Reading the interface of a minibinder for a bacterial N-acetyltransferase

The starting design is an 89-residue helical minibinder that rests its second, third and fourth helices against a bacterial N-acetyltransferase, or possibly one domain of it. Nothing here is measured: every structure and every outcome is a computed prediction.

Target sequence: MSLKYDSDLARVDWRRLSDIFALVGWGYRFPSDIEASFGKSSFVRFAYSDGVLVGFGRTVDDGKYYASIVDLIVHPEFQGKGIGSSILAYLKDALDGYIFTTLTTAVGKGSFYEQQGWKKQTTGYIWPRSAQQEKNNT

Starting binder sequence: SESEELEELFELANEALEIMQDNAEDKEKAEKAIEEVFKIMKRIRDVLEKVEDEEEAEKYSDYLYNVFTKLREFFKKNKKFKDLLIKNI

Here is the predicted structure of the unmutated complex.
Amino acid sequence: MSLKYDSDLARVDWRRLSDIFALVGWGYRFPSDIEASFGKSSFVRFAYSDGVLVGFGRTVDDGKYYASIVDLIVHPEFQGKGIGSSILAYLKDALDGYIFTTLTTAVGKGSFYEQQGWKKQTTGYIWPRSAQQEKNNT
Amino acid sequence: SESEELEELFELANEALEIMQDNAEDKEKAEKAIEEVFKIMKRIRDVLEKVEDEEEAEKYSDYLYNVFTKLREFFKKNKKFKDLLIKNI
Repeated sequence: MSLKYDSDLARVDWRRLSDIFALVGWGYRFPSDIEASFGKSSFVRFAYSDGVLVGFGRTVDDGKYYASIVDLIVHPEFQGKGIGSSILAYLKDALDGYIFTTLTTAVGKGSFYEQQGWKKQTTGYIWPRSAQQEKNNT
Repeated sequence: SESEELEELFELANEALEIMQDNAEDKEKAEKAIEEVFKIMKRIRDVLEKVEDEEEAEKYSDYLYNVFTKLREFFKKNKKFKDLLIKNI
């Protein structure tokens, strides 16, 4: 297995990202909507195993002050190999000049981030879009 | 129409999913059903991306997501098929 990382938007298989989103339980997202959202991020990162996309992540940010790291996903069969932490580290380092960087974890995943030096935020609030979203985040 | 084709494709996908789920202990039969599900999903993708009506696109996106959910649960329970999952996604 040969792992390679890049940030090149031009050659991304957006249908494959859509498949991976659905496979990990994040719902169905149209490839064109994914492409548009990644195109708005100041920073993106992709992981390839033997030339096949297996992980990704991006920022939601204002280009200067505030950012979140979102869509940090690794294909289930490629998890546990350091891919997620590599993408996370890249995006965090790219945001070094920003004054406020946050993320929201999946339920039960806090230890992954805490082991890498992230601190639990006590001042975060959510405007829930569903009963399930409220349950998972409050 | 896209809607009529999608209804037929989801019927076929659900039949293949049932065969897959019912035959996990028969490797050859399960693998054939898995391949059929992925083949049908690829066609569903091609048709769904042409749907212009927002309500129809949302409806069939939910149906497609339900197929992914069934696949995810199947592969979690049946790790012996992981190479076929990797081949198709």

On binder helix 2, D46 and E49 form salt bridges with target R15, R45 pairs with target D19, and L48 lies against target Y28 and F30. On helix 3, S61 and L64 meet target Y28, Y65 reaches the target loop at G25 and G27, F68 covers target D19 and A22, and R72 hydrogen-bonds to the backbone of target A22. On helix 4, L85 sits against target L23, H75 and E77, and I86 against target E77 and F78. The binder's last residue, I89, touches target L23 and makes a backbone hydrogen bond to target R16.

What does Y65Q/F68W/T69N do to the binder's affinity for the target? Prediction: it raises it.

All three mutations lie on helix 3. Y65 hydrogen-bonds to the backbone of target G25, whereas Q65 bonds to the backbone of target A22, G27 and Y28. An amide can both donate and accept hydrogen bonds, which suits exposed backbone. W68 keeps the phenylalanine's contacts and adds target L23, while N69 only grazes target G25. Binder R45 loses its hydrogen bonds to target S18 and Y28. No single mutation can take the credit, and all three carry forward in the best design so far.

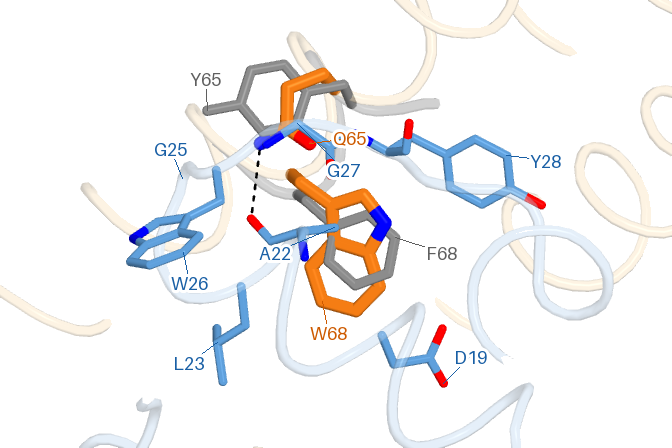
Y65Q and F68W beside target D19, A22, L23 and G25 to Y28, with old side chains in gray, new ones in orange and target residues in blue. Here and below, any dashes link polar atoms that lie close in one sampled model; the discussion ignores those that don't recur across predictions.

Is binding up, down or flat after K42R/W68F? Prediction: flat.

On helix 2, K42 has no steady contact, and R42 merely brushes target R15. F68 gives up target L23, while binder R45 regains its hydrogen bond to target S18. Either aromatic ring may therefore serve at 68, although the mutations could offset each other. Neither is kept.

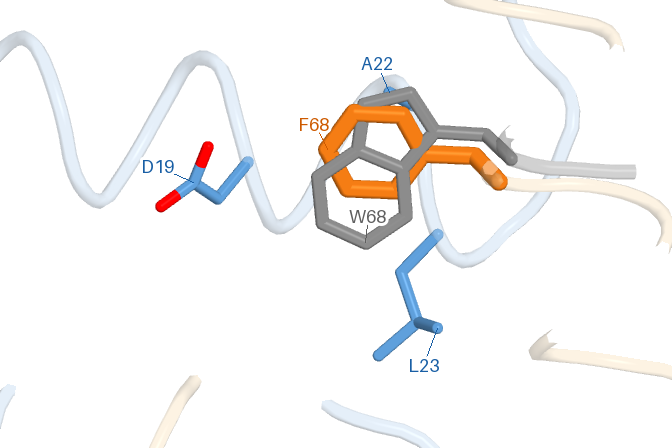
W68F beside target D19, A22 and L23.

How does R45K/R72K compare with the best design so far? Prediction: it probably underperforms by a wide margin.

Before the change, R45 bridges to target D19 and R72 leans on target V24. The mutant cannot be placed reliably, so its contacts are unknown. Lysine keeps the charge but lacks arginine's broad, flat hydrogen-bonding group, suggesting that charge alone is not enough at one or both sites.

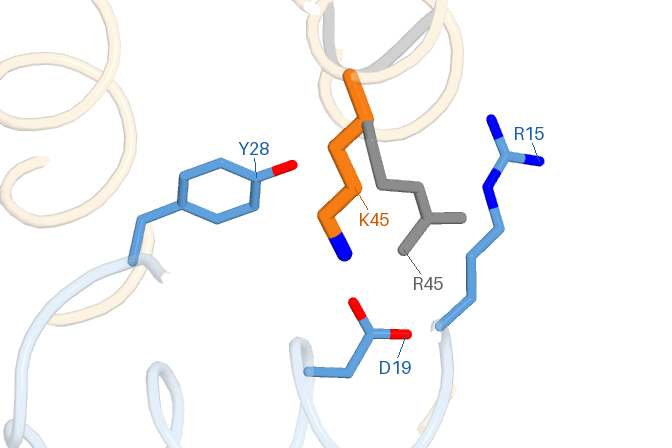
R45K near target R15, D19 and Y28, with the mutant laid onto the earlier design's pose.

Would one anticipate better or weaker binding from E49V/Q65R? Prediction: much weaker.

Valine cannot reproduce the salt bridge from E49 to target R15, and arginine is longer than Q65 and cannot accept hydrogen bonds from the target backbone. Either could matter, but the mutant has no dependable modelled position to inspect.

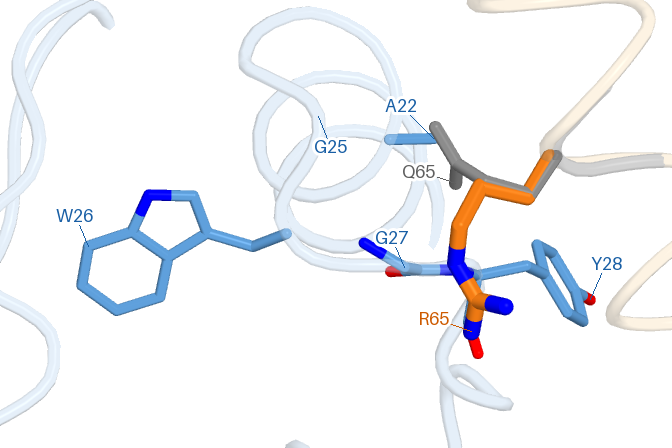
Q65R near target A22 and G25 to Y28, with the mutant laid onto the earlier design's pose.

Is binding better after W68L/R72Y/L85F, or not? Prediction: not better, and in fact far worse.

Where W68 covers target D19, A22 and L23, leucine only skims the first two. Y72 trades target V24 for L23, P76 and a hydrogen bond to E77, and F85 stays on target L23. Meanwhile binder E49 loses its salt bridge and Q65 lets go of target G27. The new contacts apparently fail to make up for those lost.

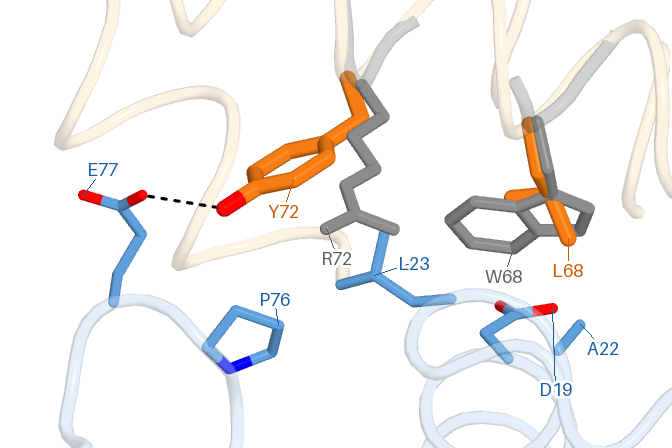
R72Y and W68L near target D19, A22, L23, P76 and E77, with the old binder laid onto the new pose.

What does R72A/I89V do to affinity? Prediction: it raises it.

A72 gives up the arginine's contact with target V24 and lightly touches target L23. V89 keeps the backbone hydrogen bond to target R16 and rests on target L23, whereas I89 in the preceding best design lies against target D19. A nonpolar neighbour plausibly suits this side chain better, though the two effects cannot be separated. Both mutations carry forward into the new best design so far.

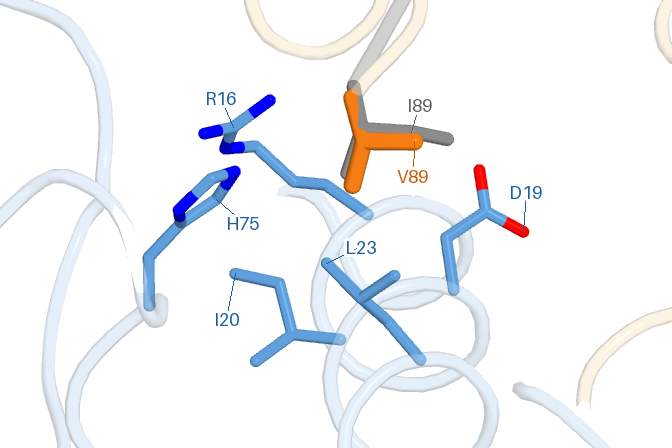
I89V among target R16, D19, I20, L23 and H75.

Does binding go up, go down or stay flat after L64M/A72E? Prediction: it goes sharply down.

L64 lies against target Y28, but M64 finds no steady partner, and binder V89 leaves target L23. E72 meets target F30 and P31, a different patch from the one beside A72. This suggests that the whole binder has shifted.

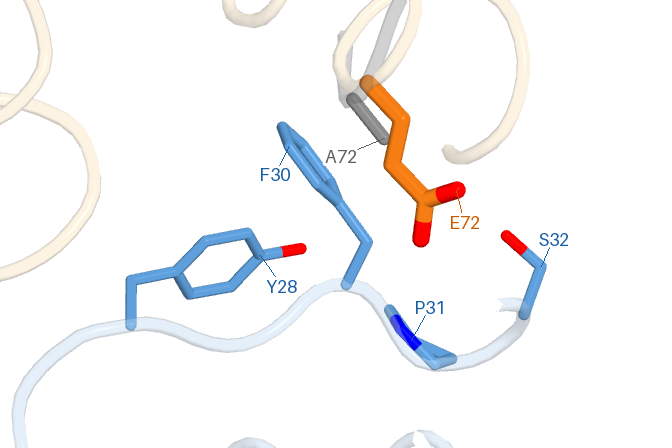
A72E near target Y28, F30, P31 and S32, with the old binder laid onto the new pose.

How does S61T/Q65L fare against the best design so far? Prediction: it probably falls far short.

S61 sits against target Y28, where threonine adds a branch that may crowd the ring. Leucine's side chain cannot make the hydrogen bonds that Q65 forms with the backbone of target A22 and Y28. Both explanations are inferences, since no trustworthy arrangement of the complex emerges.

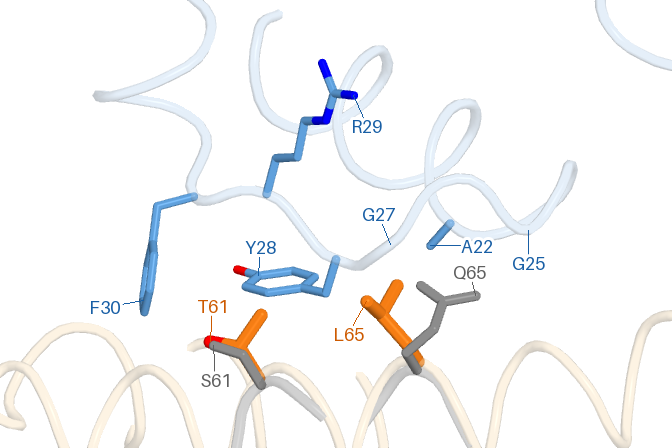
Q65L and S61T near target A22, G27, Y28 and F30, with the mutant laid onto the earlier design's pose.

Should one expect L48V/A57G/A72V to bind more or less tightly? Prediction: far less tightly.

L48 spans target Y28 and F30, while the shorter valine reaches only F30. G57 loses the alanine's faint contact with target F30 and may loosen helix 3. V72 sits more fully on target L23, which apparently does not compensate.

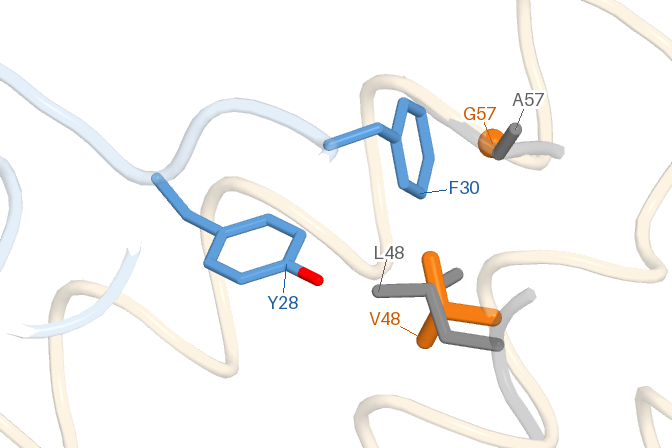
L48V and A57G beside target Y28 and F30.

Is binding better after L64Q/A72G, or not? Prediction: no, it is much worse.

The contacts do not explain this. Q64 still meets target Y28, G72 still grazes target L23, and binder K79 even gains a salt bridge to target E77. Possibly the polar glutamine is a poorer partner for the ring, or glycine destabilizes helix 3.

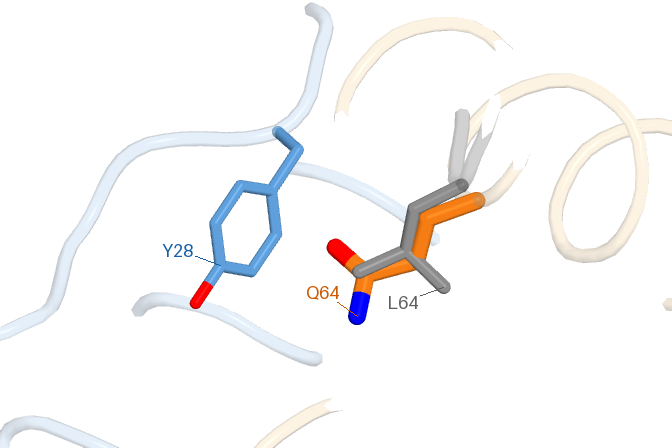
L64Q beside target Y28.

What effect does L48I/L64W/Q65W have on affinity? Prediction: it lowers it greatly.

I48 keeps target F30 but loses Y28. W64 adds target A22 to its contact with Y28, and W65 covers target A22, G25 and G27 without the glutamine's hydrogen bonds. Binder V89 also slips off target L23. Added bulk seems a poor substitute for the earlier fit.

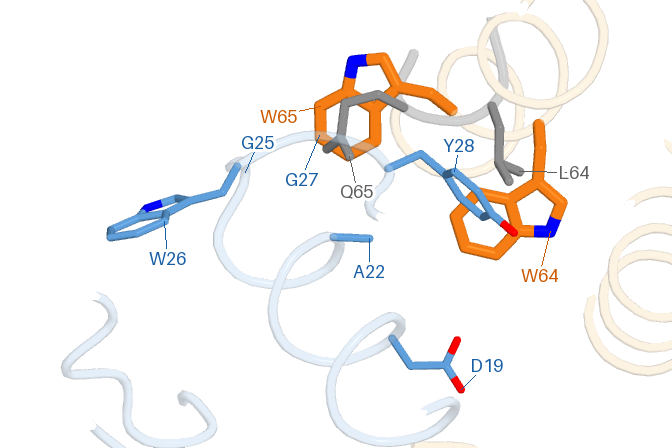
Q65W and L64W beside target D19, A22 and G25 to Y28.

Up, down or flat: where does binding go after E49R/L85I? Prediction: a long way down.

E49 pairs with target R15, so arginine here would set like charges side by side. Isoleucine reshapes the side chain that fits against target L23, H75 and E77. Repulsion is a plausible cause, but the mutant's placement is too uncertain to show it.

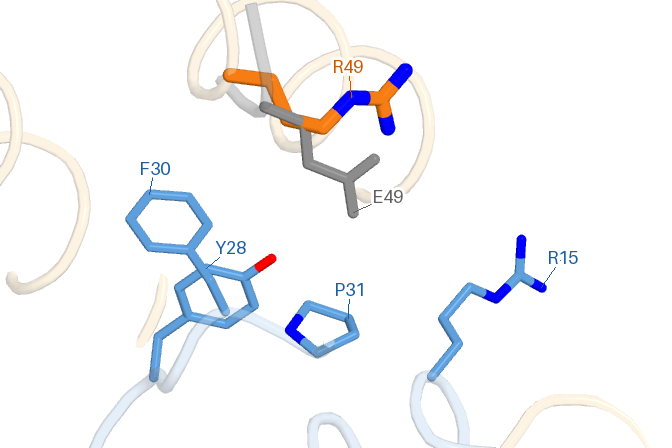
E49R near target R15, Y28, F30 and P31.

How does A72Y/V89W measure up to the best design so far? Prediction: it probably does far worse.

A72 and V89 are both small and both border target L23. Large rings at both sites might crowd that patch, although the prediction does not settle on a binding position that could confirm this.

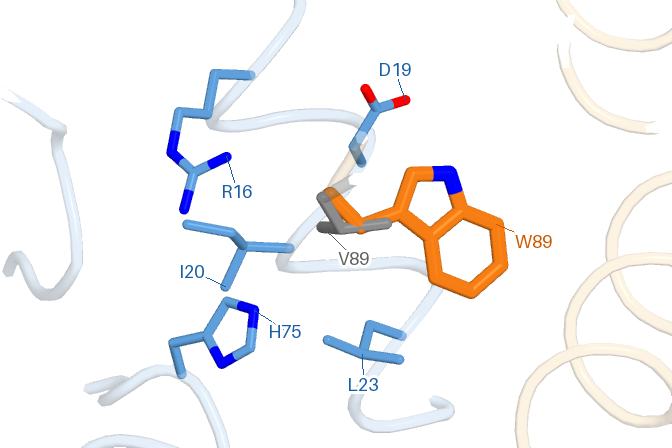
V89W near target R16, D19, I20, L23 and H75.

Would one anticipate stronger or weaker binding from L85I/I86E? Prediction: far weaker.

On helix 4, I85 retains target E77 but loses the leucine's contacts with target L23 and H75. E86 still touches target E77, now bringing a negative charge close to another. Poorer packing and repulsion may both contribute, despite a new backbone hydrogen bond from binder V89 to target H75.

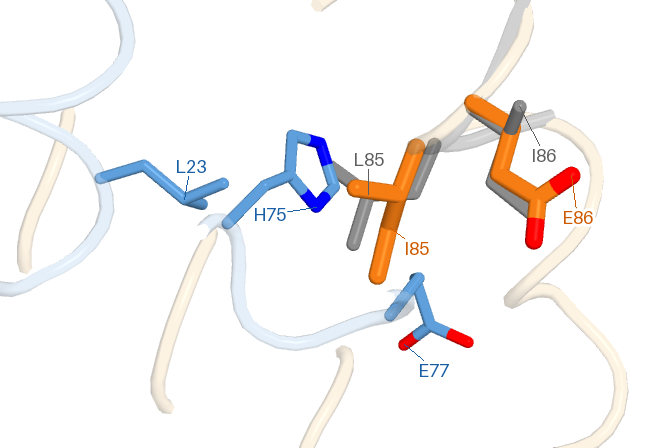
L85I and I86E beside target L23, H75 and E77.

Does L48F/W68Y/L85H improve binding, or not? Prediction: it does not, and binding is far worse.

Each new side chain keeps its predecessor's partners, and hydrogen bonds appear from Y68 to target D19 and from H85 to target E77. The contacts thus offer no clear explanation. Polar groups must shed water to enter an interface, so an added hydrogen bond need not be a net gain.

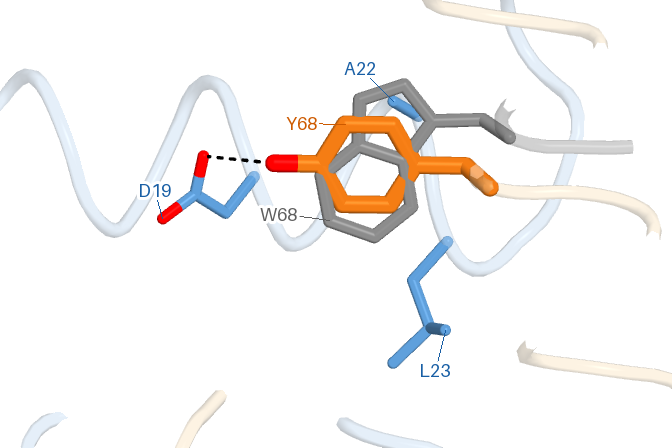
W68Y beside target D19, A22 and L23.

What does L48V/A72F do to affinity for the target? Prediction: it lowers it steeply.

F72 reaches target L23 and P76, where alanine only brushes L23. V48 again holds target F30 and loses Y28. That recurring loss points to the value of leucine's reach, though L48V is never tested alone.

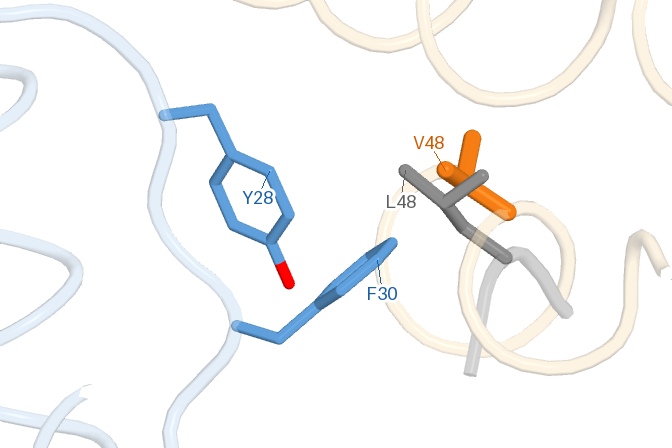
L48V beside target Y28 and F30.

Is binding up, down or flat with D46Q/L85G? Prediction: down, by a large margin.

Glutamine removes the charge that pairs D46 with target R15, and glycine removes the side chain lying against target L23, H75 and E77. No reliable complex is predicted, perhaps because two separate parts of the interface lose support together.

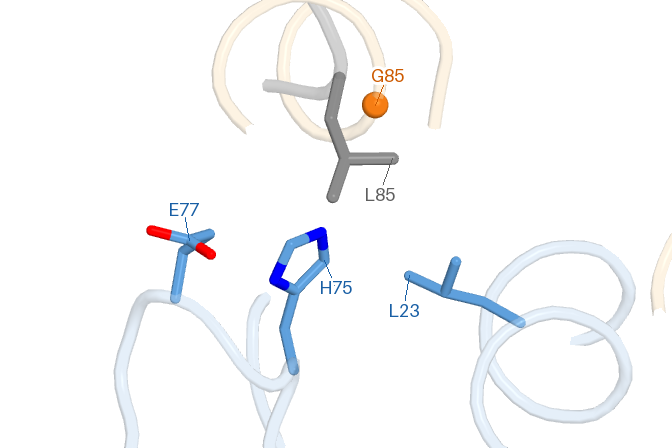
L85G near target L23, H75 and E77.

How does L85M/V89I compare with the best design so far? Prediction: it probably underperforms.

M85 keeps target L23 and E77 but loses H75. I89 preserves both the valine's contact with target L23 and its backbone hydrogen bond to target R16. The flexible methionine may fit less snugly than leucine, but a cost from the larger residue at 89 cannot be excluded.

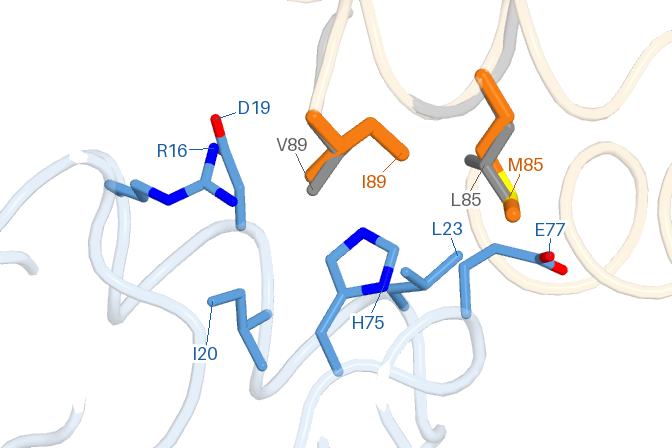
V89I and L85M among target R16, D19, I20, L23, H75 and E77.

The best design overall carries Y65Q/F68W/T69N together with R72A/I89V. It is predicted to bind better than the starting design, and its interface is modelled with confidence.

Final binder sequence: SESEELEELFELANEALEIMQDNAEDKEKAEKAIEEVFKIMKRIRDVLEKVEDEEEAEKYSDYLQNVWNKLAEFFKKNKKFKDLLIKNV

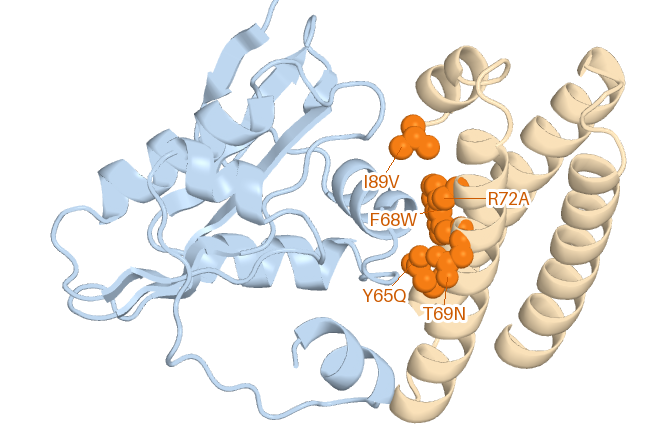
The whole final complex, with the target in pale blue, the binder in pale orange and the side chains that differ from the start as orange spheres.

What does this target want from a binder? Every mutant combines mutations, so preferences at single positions are inferences. On helix 2, the predictions favor acidic residues at 46 and 49 facing target R15, arginine at 45 facing target D19, and leucine at 48 spanning target Y28 and F30. On helix 3, they favor serine at 61 and leucine at 64 against target Y28, glutamine at 65 to hydrogen-bond with the target backbone, and tryptophan or perhaps phenylalanine at 68 over target D19 and A22. Around target L23, they favor alanine at 72, leucine at 85 and valine at 89, with nonpolar isoleucine at 86 beside target E77.

The predictions disfavor combinations that bring new like charges to target R15 or E77, shorten binder L48, replace binder L64, Q65 or L85, put glycine into the contacting helices, or load positions 72 and 89 with large rings. Extra contacts alone are a poor guide, since several mutants gain them and are still predicted to bind far less well.